# Reading the interface between a minibinder and a DinI family protein

The target, a DinI family protein from Serratia: MNIQIKVDNNLFDNLSEKAREAMLDELQTRVHEVYPASHLTVIAGLNDKTEIVASDFFNDVEAKLTVQEIVDDVILHGHWRNA

The starting binder, 85 residues long: SAIAEFRIKRDNRLLLIKYISLLQELNKQVDKMKLSDAIDEFNEIVAGFEKALSDSDLPKAEAQEQLAKFEKAAGLVREKMREAA

Predicted structure:
């Protein structure tokens, strides 16, 4: 089970190093609460919106949608925003 | 509030998805394990899912959707365990 999160380029570039680290830690925590056996990679995206790639799941489309929901919540409401 | 209820229902659904993902990992590992260890892990995952479903307070349609996904994943694992027996 592999997950790649390509973070919104504008968001990622405008964050301090401390805020980036806090966001990455929160994403890892939240994704592993649902997919504890998954391998998660978080990178700066090339686009102005966040993209999710999921592979090696029973249903990759469902995993992508679930991870997208988690990521949207972390970006908008995550604790990293207070770091 | 409506926001708090949405988050509780989302978190309840995500816990069910977690147990389905544990079945996916078990399905990958069954043929690399002692059969008795695979059966024990399978039973633990089933018990965890049943408790999570019972505690979830999800709408009937959502609960039925997650149960159907769980049963499909559990069937794949059971078939692999039968082949190993």
């Amino acid at each position: 089970m592999n997950i790649q999160i390509k973070v919104d380029n504008n968001l990622f570039d405008n964050l301090s190093e401390k805020a980036r680290e806090a966001m990455l830690d929160e994403l890892q925590t939240r994704v592993h609460e649902v997919y504890p056996a998954s391998h998660l990679t978080v990178i700066a995206g090339l686009n102005d919106k966040t993209e999710i790639v999921a592979s090696d799941f029973f249903n990759d489309v469902e995993a992508k949608l679930t991870v997208q929901e988690i990521v949207d919540d972390v970006i908008l409401h995550g604790h990293w925003r207070n770091a | 509030s409506a926001i708090a209820e949405f988050r509780i229902k989302r978190d309840n659904r995500l816990l069910l998805i977690k147990y389905i993902s544990l079945l996916q990992e078990l399905n990958k590992q069954v043929d690399k394990m002692k059969l008795s260890d695979a059966i024990d892990e399978f039973n633990e995952i089933v018990a965890g899912f049943e408790k999570a479903l019972s505690d979830s307070d999800l709408p009937k349609a959502e609960a039925q959707e997650q149960l159907a996904k769980f049963e499909k994943a559990a069937g794949l694992v059971r078939e692999k365990m039968r082949e190993a027996a």

The binder's first helix lies across a site with three parts: an acidic edge at target E69 and D73, a largely nonpolar center at V34, Y35 and P36, and a loop from D56 to F58 beside the target's M1. The binder's third helix also reaches target E62 and F58. All structures here are computed models of the complex, so every binding outcome is a prediction rather than a measurement.

Edits are always to the binder. Each variant is compared with the parent sequence, meaning the best design so far.

## The nonpolar center and its flanks

What does R7→Q + L14→W do? Predicted affinity is far lower. Binder R7 only grazes target H77, while L14 rests against target V34. The variant cannot be placed reliably on the target. Tryptophan may be too bulky here, but the two edits are not tested separately.

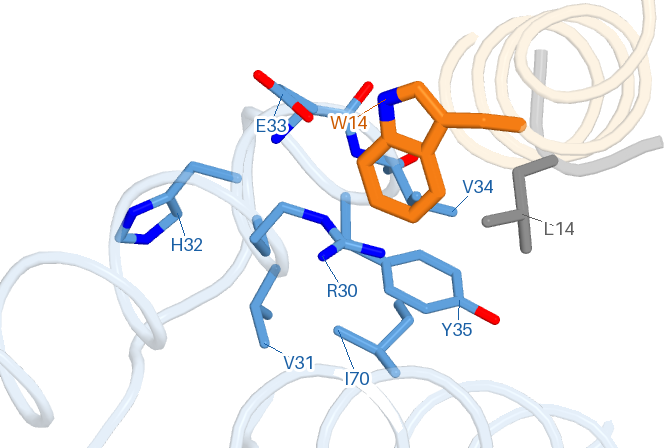
L14→W is overlaid on the parent's pose, with the old side chain in gray, the new one in orange, and target residues including V34, Y35 and I70 in blue. These views use one predicted model apiece and draw its polar contacts as dashes; the discussion ignores those that don't recur across predictions.

How does Q24→M + L76→F fare? It underperforms badly in silico. Binder Q24 sits against target M1, F57 and F58 and hydrogen-bonds to the backbone of D56 and F58; binder L76 also meets F58. No dependable pose emerges. Methionine cannot replace those hydrogen bonds, and phenylalanine might crowd the loop.

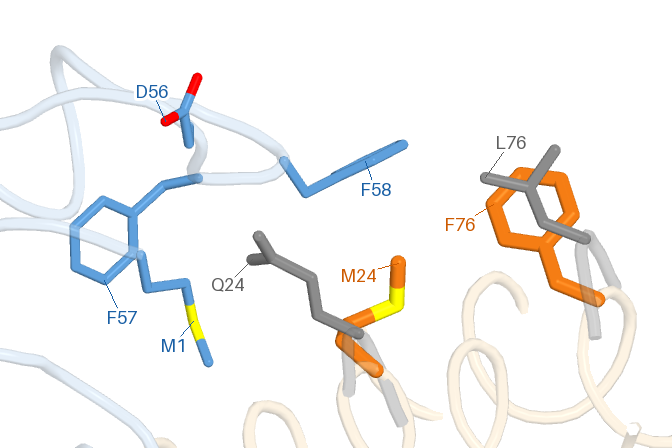
Q24→M + L76→F is shown with target M1, D56, F57 and F58.

What follows from F6→N + R10→N + Q24→N? Predicted affinity falls steeply, and the binder's placement becomes uncertain. Binder F6 has no steady partner on the target, but R10 forms a salt bridge with target D73. Asparagine removes that charge and shortens the side chain at 24; either could matter.

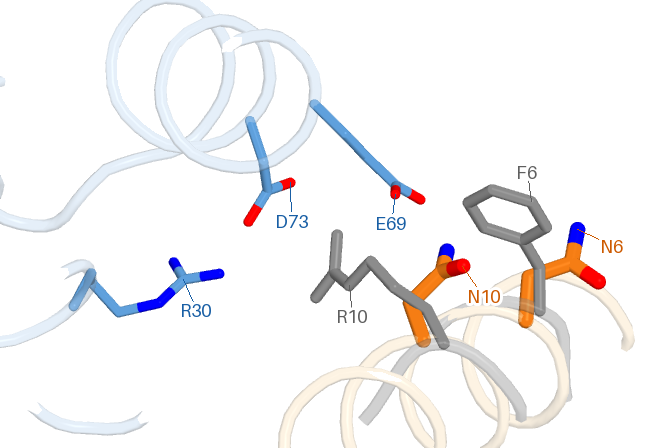
R10→N and F6→N are overlaid on the parent's pose near target R30, E69 and D73.

Where does R13→Y + Q24→L rank? It falls far below the parent sequence in silico, with no trustworthy pose. Binder R13 makes a salt bridge to target E69, which tyrosine cannot reproduce, and leucine lacks glutamine's hydrogen-bonding group. Polar contacts at both ends of the site are probably lost.

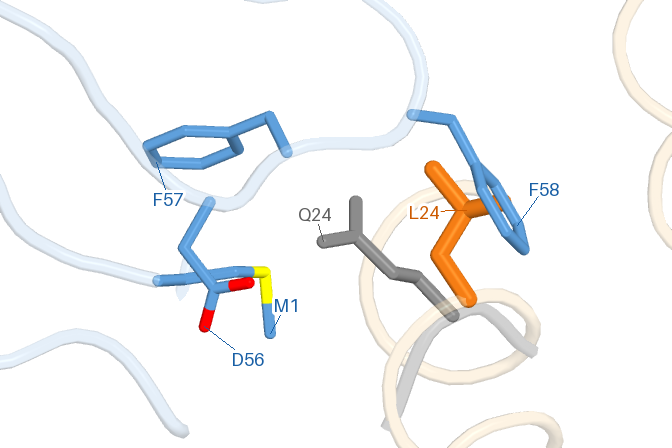
Q24→L is overlaid on the parent's pose beside target M1, D56, F57 and F58.

What about L23→F + Q24→D? Predicted affinity is far higher, and this variant becomes the parent sequence. Binder F23 brushes target F58, where L23 had no steady contact. D24 still nestles against target M1, F57 and F58, keeping the backbone hydrogen bond to F58 but not to D56. Binder K28 trades its salt bridge with target D56 for packing. A short carboxylate may suit the loop's backbone, though the contacts do not explain so large a gain.

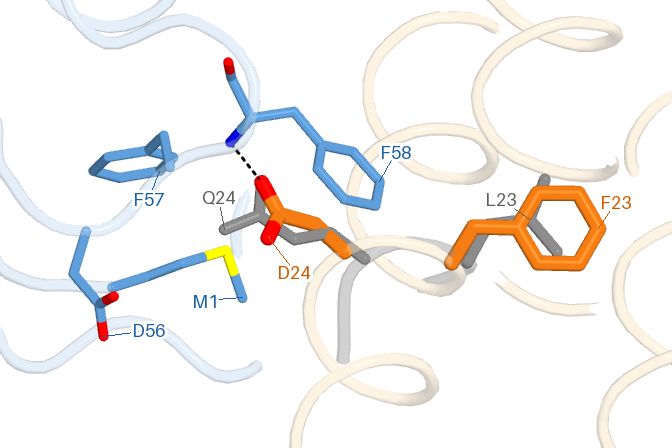
L23→F + Q24→D is shown with target M1, D56, F57 and F58.

How does S21→N compare? It underperforms by a wide margin in silico. Binder S21 hydrogen-bonds to the backbone of target V34 and lies against Y35. With asparagine, no convincing complex is modeled. Both residues are polar, so the likely problem is fitting a larger side chain into a close approach.

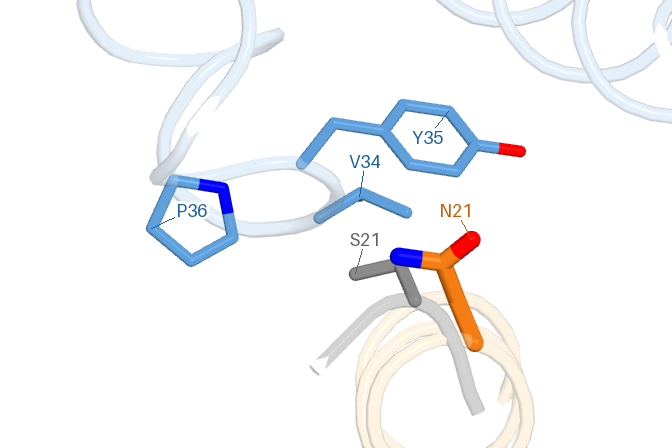
S21→N is shown with target V34, Y35 and P36.

## The acidic edge

What happens with R10→K + R13→F + K69→R? Predicted affinity is much lower, and the pose is unresolved. In the parent sequence, these residues form salt bridges with target D73, E69 and E62, respectively. Two edits preserve charge while changing shape, and R13→F removes it, but this variant cannot apportion the loss.

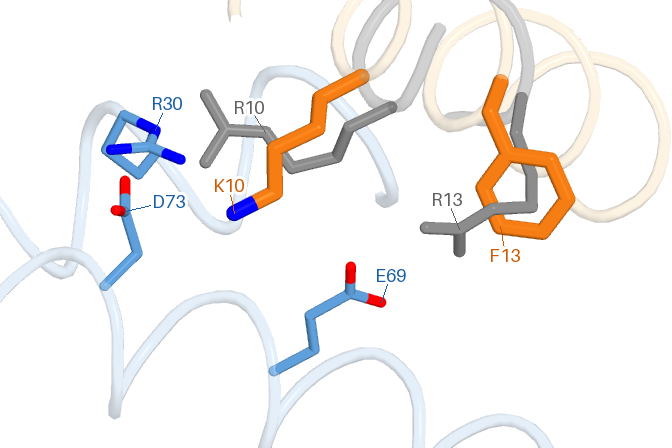
R10→K and R13→F are overlaid on the parent's pose near target R30, E69 and D73.

What does the charge reversal R13→E do? Predicted affinity drops sharply, leaving no reliable pose to inspect. Glutamate puts a negative charge where arginine paired with target E69, plausibly turning attraction into repulsion.

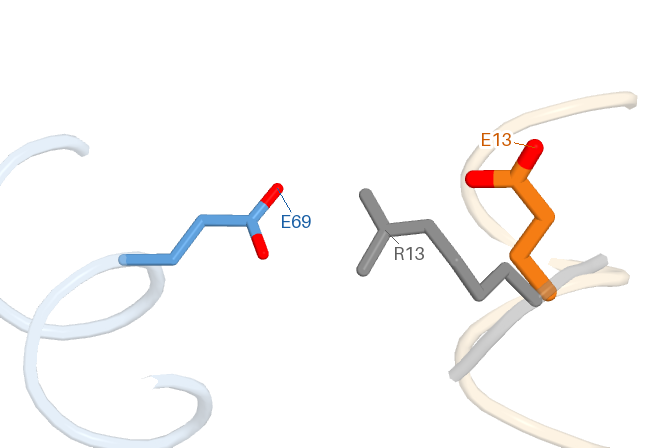
R13→E is overlaid on the parent's pose beside target E69.

And R13→F by itself? It too underperforms heavily in silico, with uncertain placement. Phenylalanine brings no repelling charge, so losing the salt bridge to target E69 is the simplest explanation that covers both single edits.

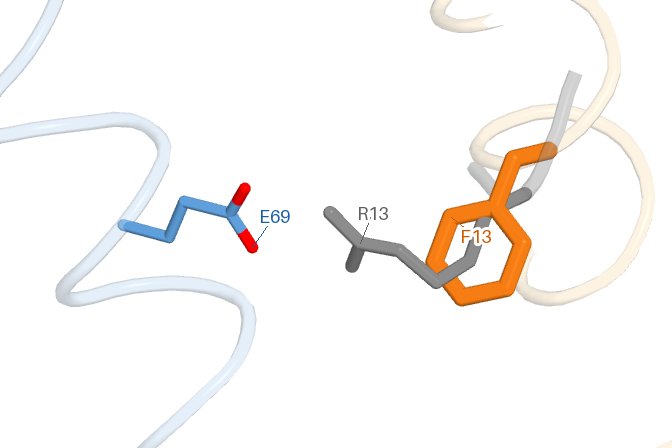
R13→F is overlaid on the parent's pose beside target E69.

## The loop region and the adjoining center

What is the effect of K28→L? Predicted affinity is far lower. Binder K28 lies along target D56 and hydrogen-bonds to its backbone, whereas leucine only skims target M1. Lysine's reach and polar tip appear important for holding this loop.

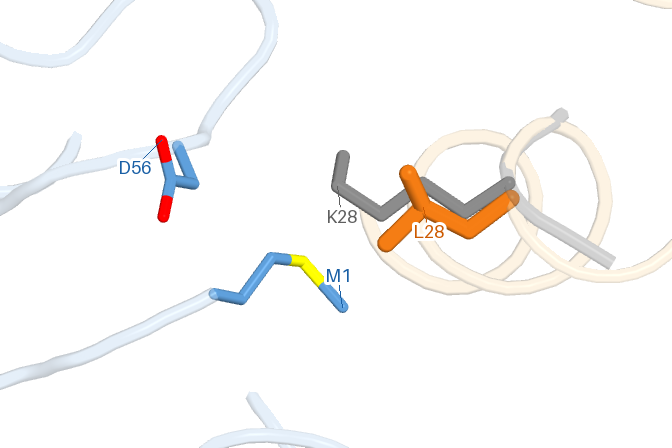
K28→L is shown with target M1 and D56.

How does E25→H perform? It outperforms the parent sequence in silico and is carried forward. Binder E25 contacts target M1 and A37; histidine keeps A37, while binder K28 now settles against M1. Removing a negative charge near an acidic loop may help, as may the new lysine contact.

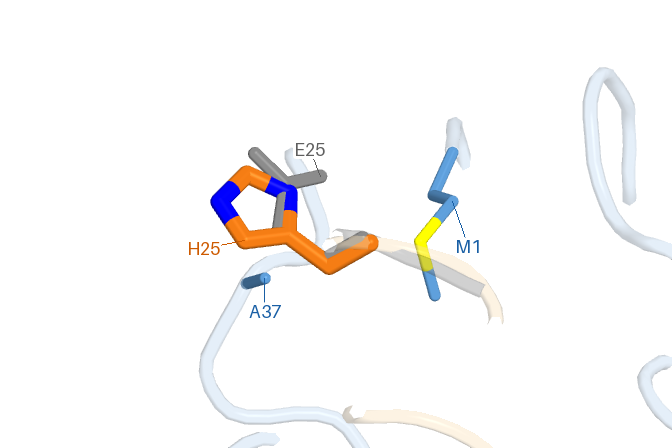
E25→H is shown with target M1 and A37.

What comes of N27→Y + P59→S? Predicted affinity is about the same, so neither edit is kept. Tyrosine meets target F58 as asparagine does, and binder loop position 59 has no lasting target contact either way. Binder K28 loses its contact with target M1.

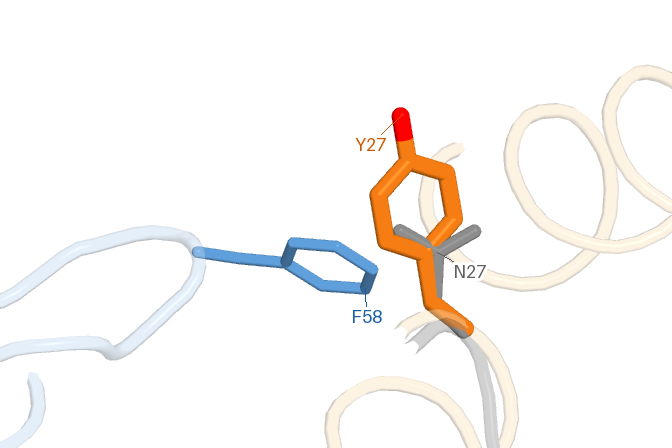
N27→Y is shown with target F58.

Where does I17→W + K18→M land? It underperforms severely in silico and yields no well-defined complex. Binder I17 fits among target V34, Y35 and T66, while K18 leans on target V34 and P36. Tryptophan could overfill the center, although the loss of lysine may also contribute.

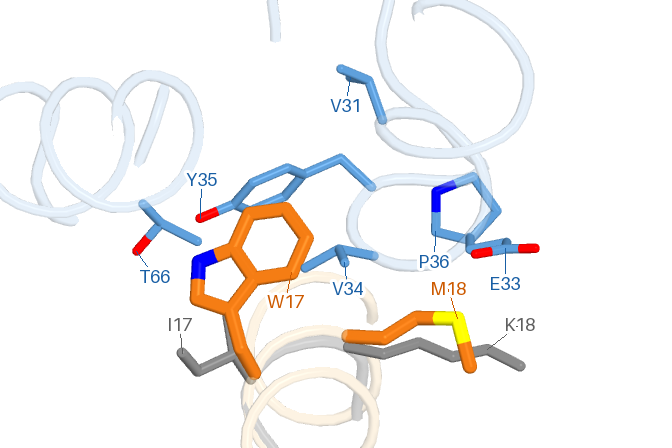
I17→W + K18→M is overlaid on the parent's pose near target residues including V34, Y35, P36 and T66.

What does F23→L + A63→K change? Predicted affinity is essentially level, and the parent sequence stays. Either residue at binder position 23 only grazes target F58, and position 63 makes no steady contact. This suggests that the earlier gain from L23→F + Q24→D owes more to the aspartate.

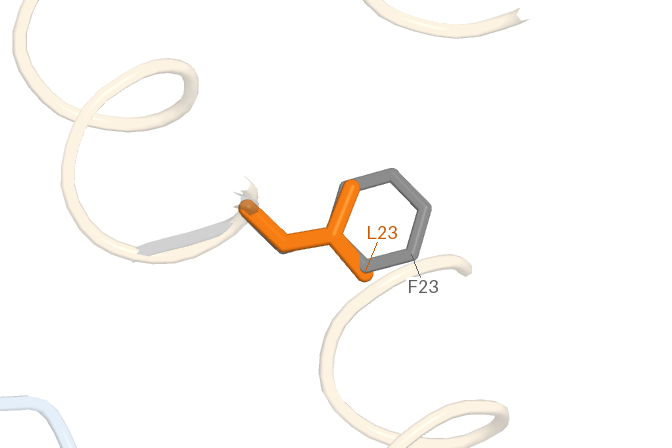
F23→L is shown with no target residue near enough to draw.

How about R13→V + L14→I + D24→P? Predicted affinity is far lower, with no credible pose. The edits remove the charge facing target E69, reshape the contact with target V34, and replace the side chain that hydrogen-bonds to target F58. Proline may also distort the first helix, so several causes are plausible.

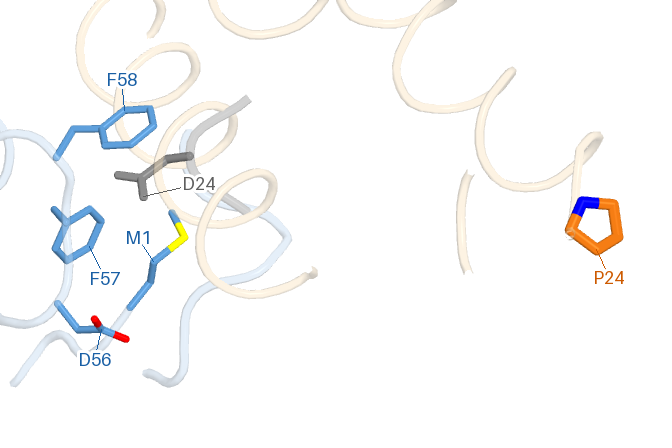
D24→P is overlaid on the parent's pose beside target M1, D56, F57 and F58.

What results from F23→L + N27→Y + D57→I? Predicted affinity is higher, and all three edits enter the parent sequence. Binder position 23 still brushes target F58, position 27 still rests on it, and loop position 57 still has no steady target contact. The contacts therefore do not explain the gain. The first two edits appeared in neutral variants, but alongside other edits, so D57→I cannot take sole credit.

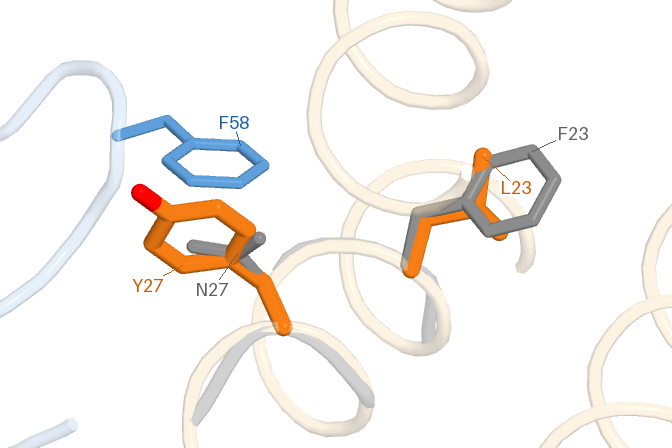
N27→Y and F23→L are shown with target F58.

How does H25→N + K28→M compare? It underperforms in silico. Asparagine retains histidine's contact with target A37. Methionine, however, scarcely reaches target D56, giving up lysine's backbone hydrogen bond there and its contact with target M1. The resemblance to K28→L makes position 28 the likelier cause.

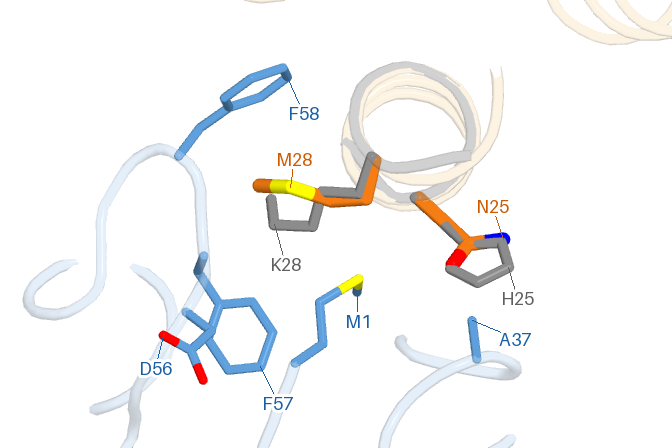
H25→N + K28→M is shown with target M1, A37, D56, F57 and F58.

What does L14→F + D24→S + K28→N produce? Predicted affinity is lower. Binder F14 extends leucine's contact with target V34 to T66, E69 and I70. Meanwhile, binder S24 touches only target F58, without the backbone hydrogen bond, and N28 merely grazes target D56, losing lysine's hold on the loop. Broader packing at the center apparently does not offset these losses.

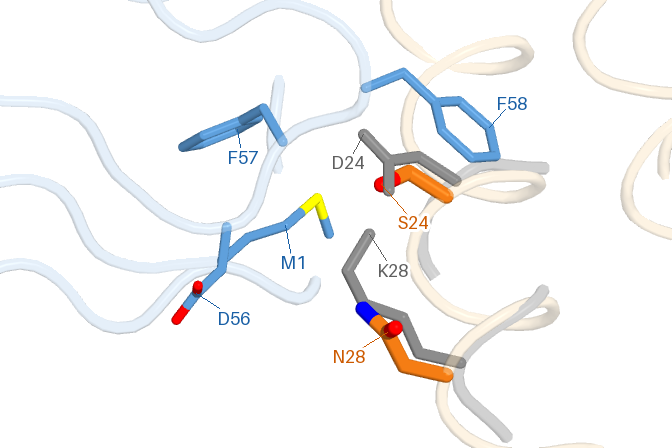
D24→S and K28→N are shown with target M1, D56, F57 and F58.

## The whole interface

The best design in the series carries Q24→D + E25→H + N27→Y + D57→I, with position 23 back at leucine. Its predicted affinity is far higher than that of the starting binder, and its interface is modeled with confidence.

Its sequence: SAIAEFRIKRDNRLLLIKYISLLDHLYKQVDKMKLSDAIDEFNEIVAGFEKALSDSILPKAEAQEQLAKFEKAAGLVREKMREAA

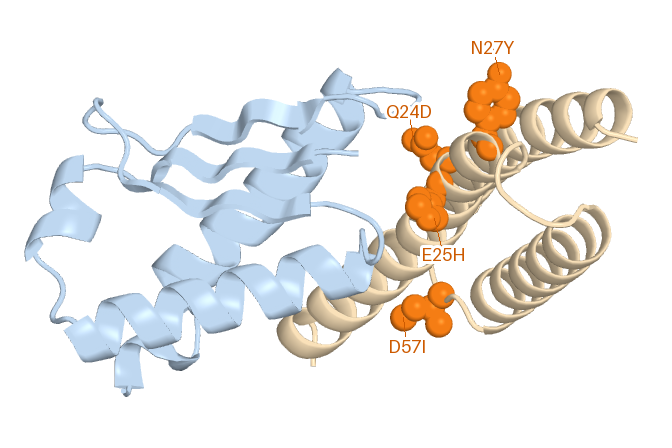
The final complex shows the target in pale blue and the binder in pale orange, with side chains that differ from the start as orange spheres.

The predictions favor a first helix with a close-fitting center and polar anchors at both ends. Single edits give the clearest evidence: a positive charge at binder position 13 for target E69, a small serine at 21 for the backbone of target V34, and a long hydrogen-bond donor, lysine, at 28 for the backbone of target D56. Histidine is preferred to glutamate at binder position 25.

Combined edits support aspartate at binder position 24, against the backbone of target F58. The best design also retains aliphatic L14 and I17 over target V34, basic R10 and K69 opposite target D73 and E62, and A73 and L76 against target F58. Binder Y27 and I57 are favored only as part of a combination.

The predictions argue against removing or reversing the charge at binder position 13, enlarging 21, or putting a short or nonpolar side chain at 28. Tryptophan at 14 or 17 and nonpolar residues or proline at 24 also warrant caution, although each appears only alongside other edits.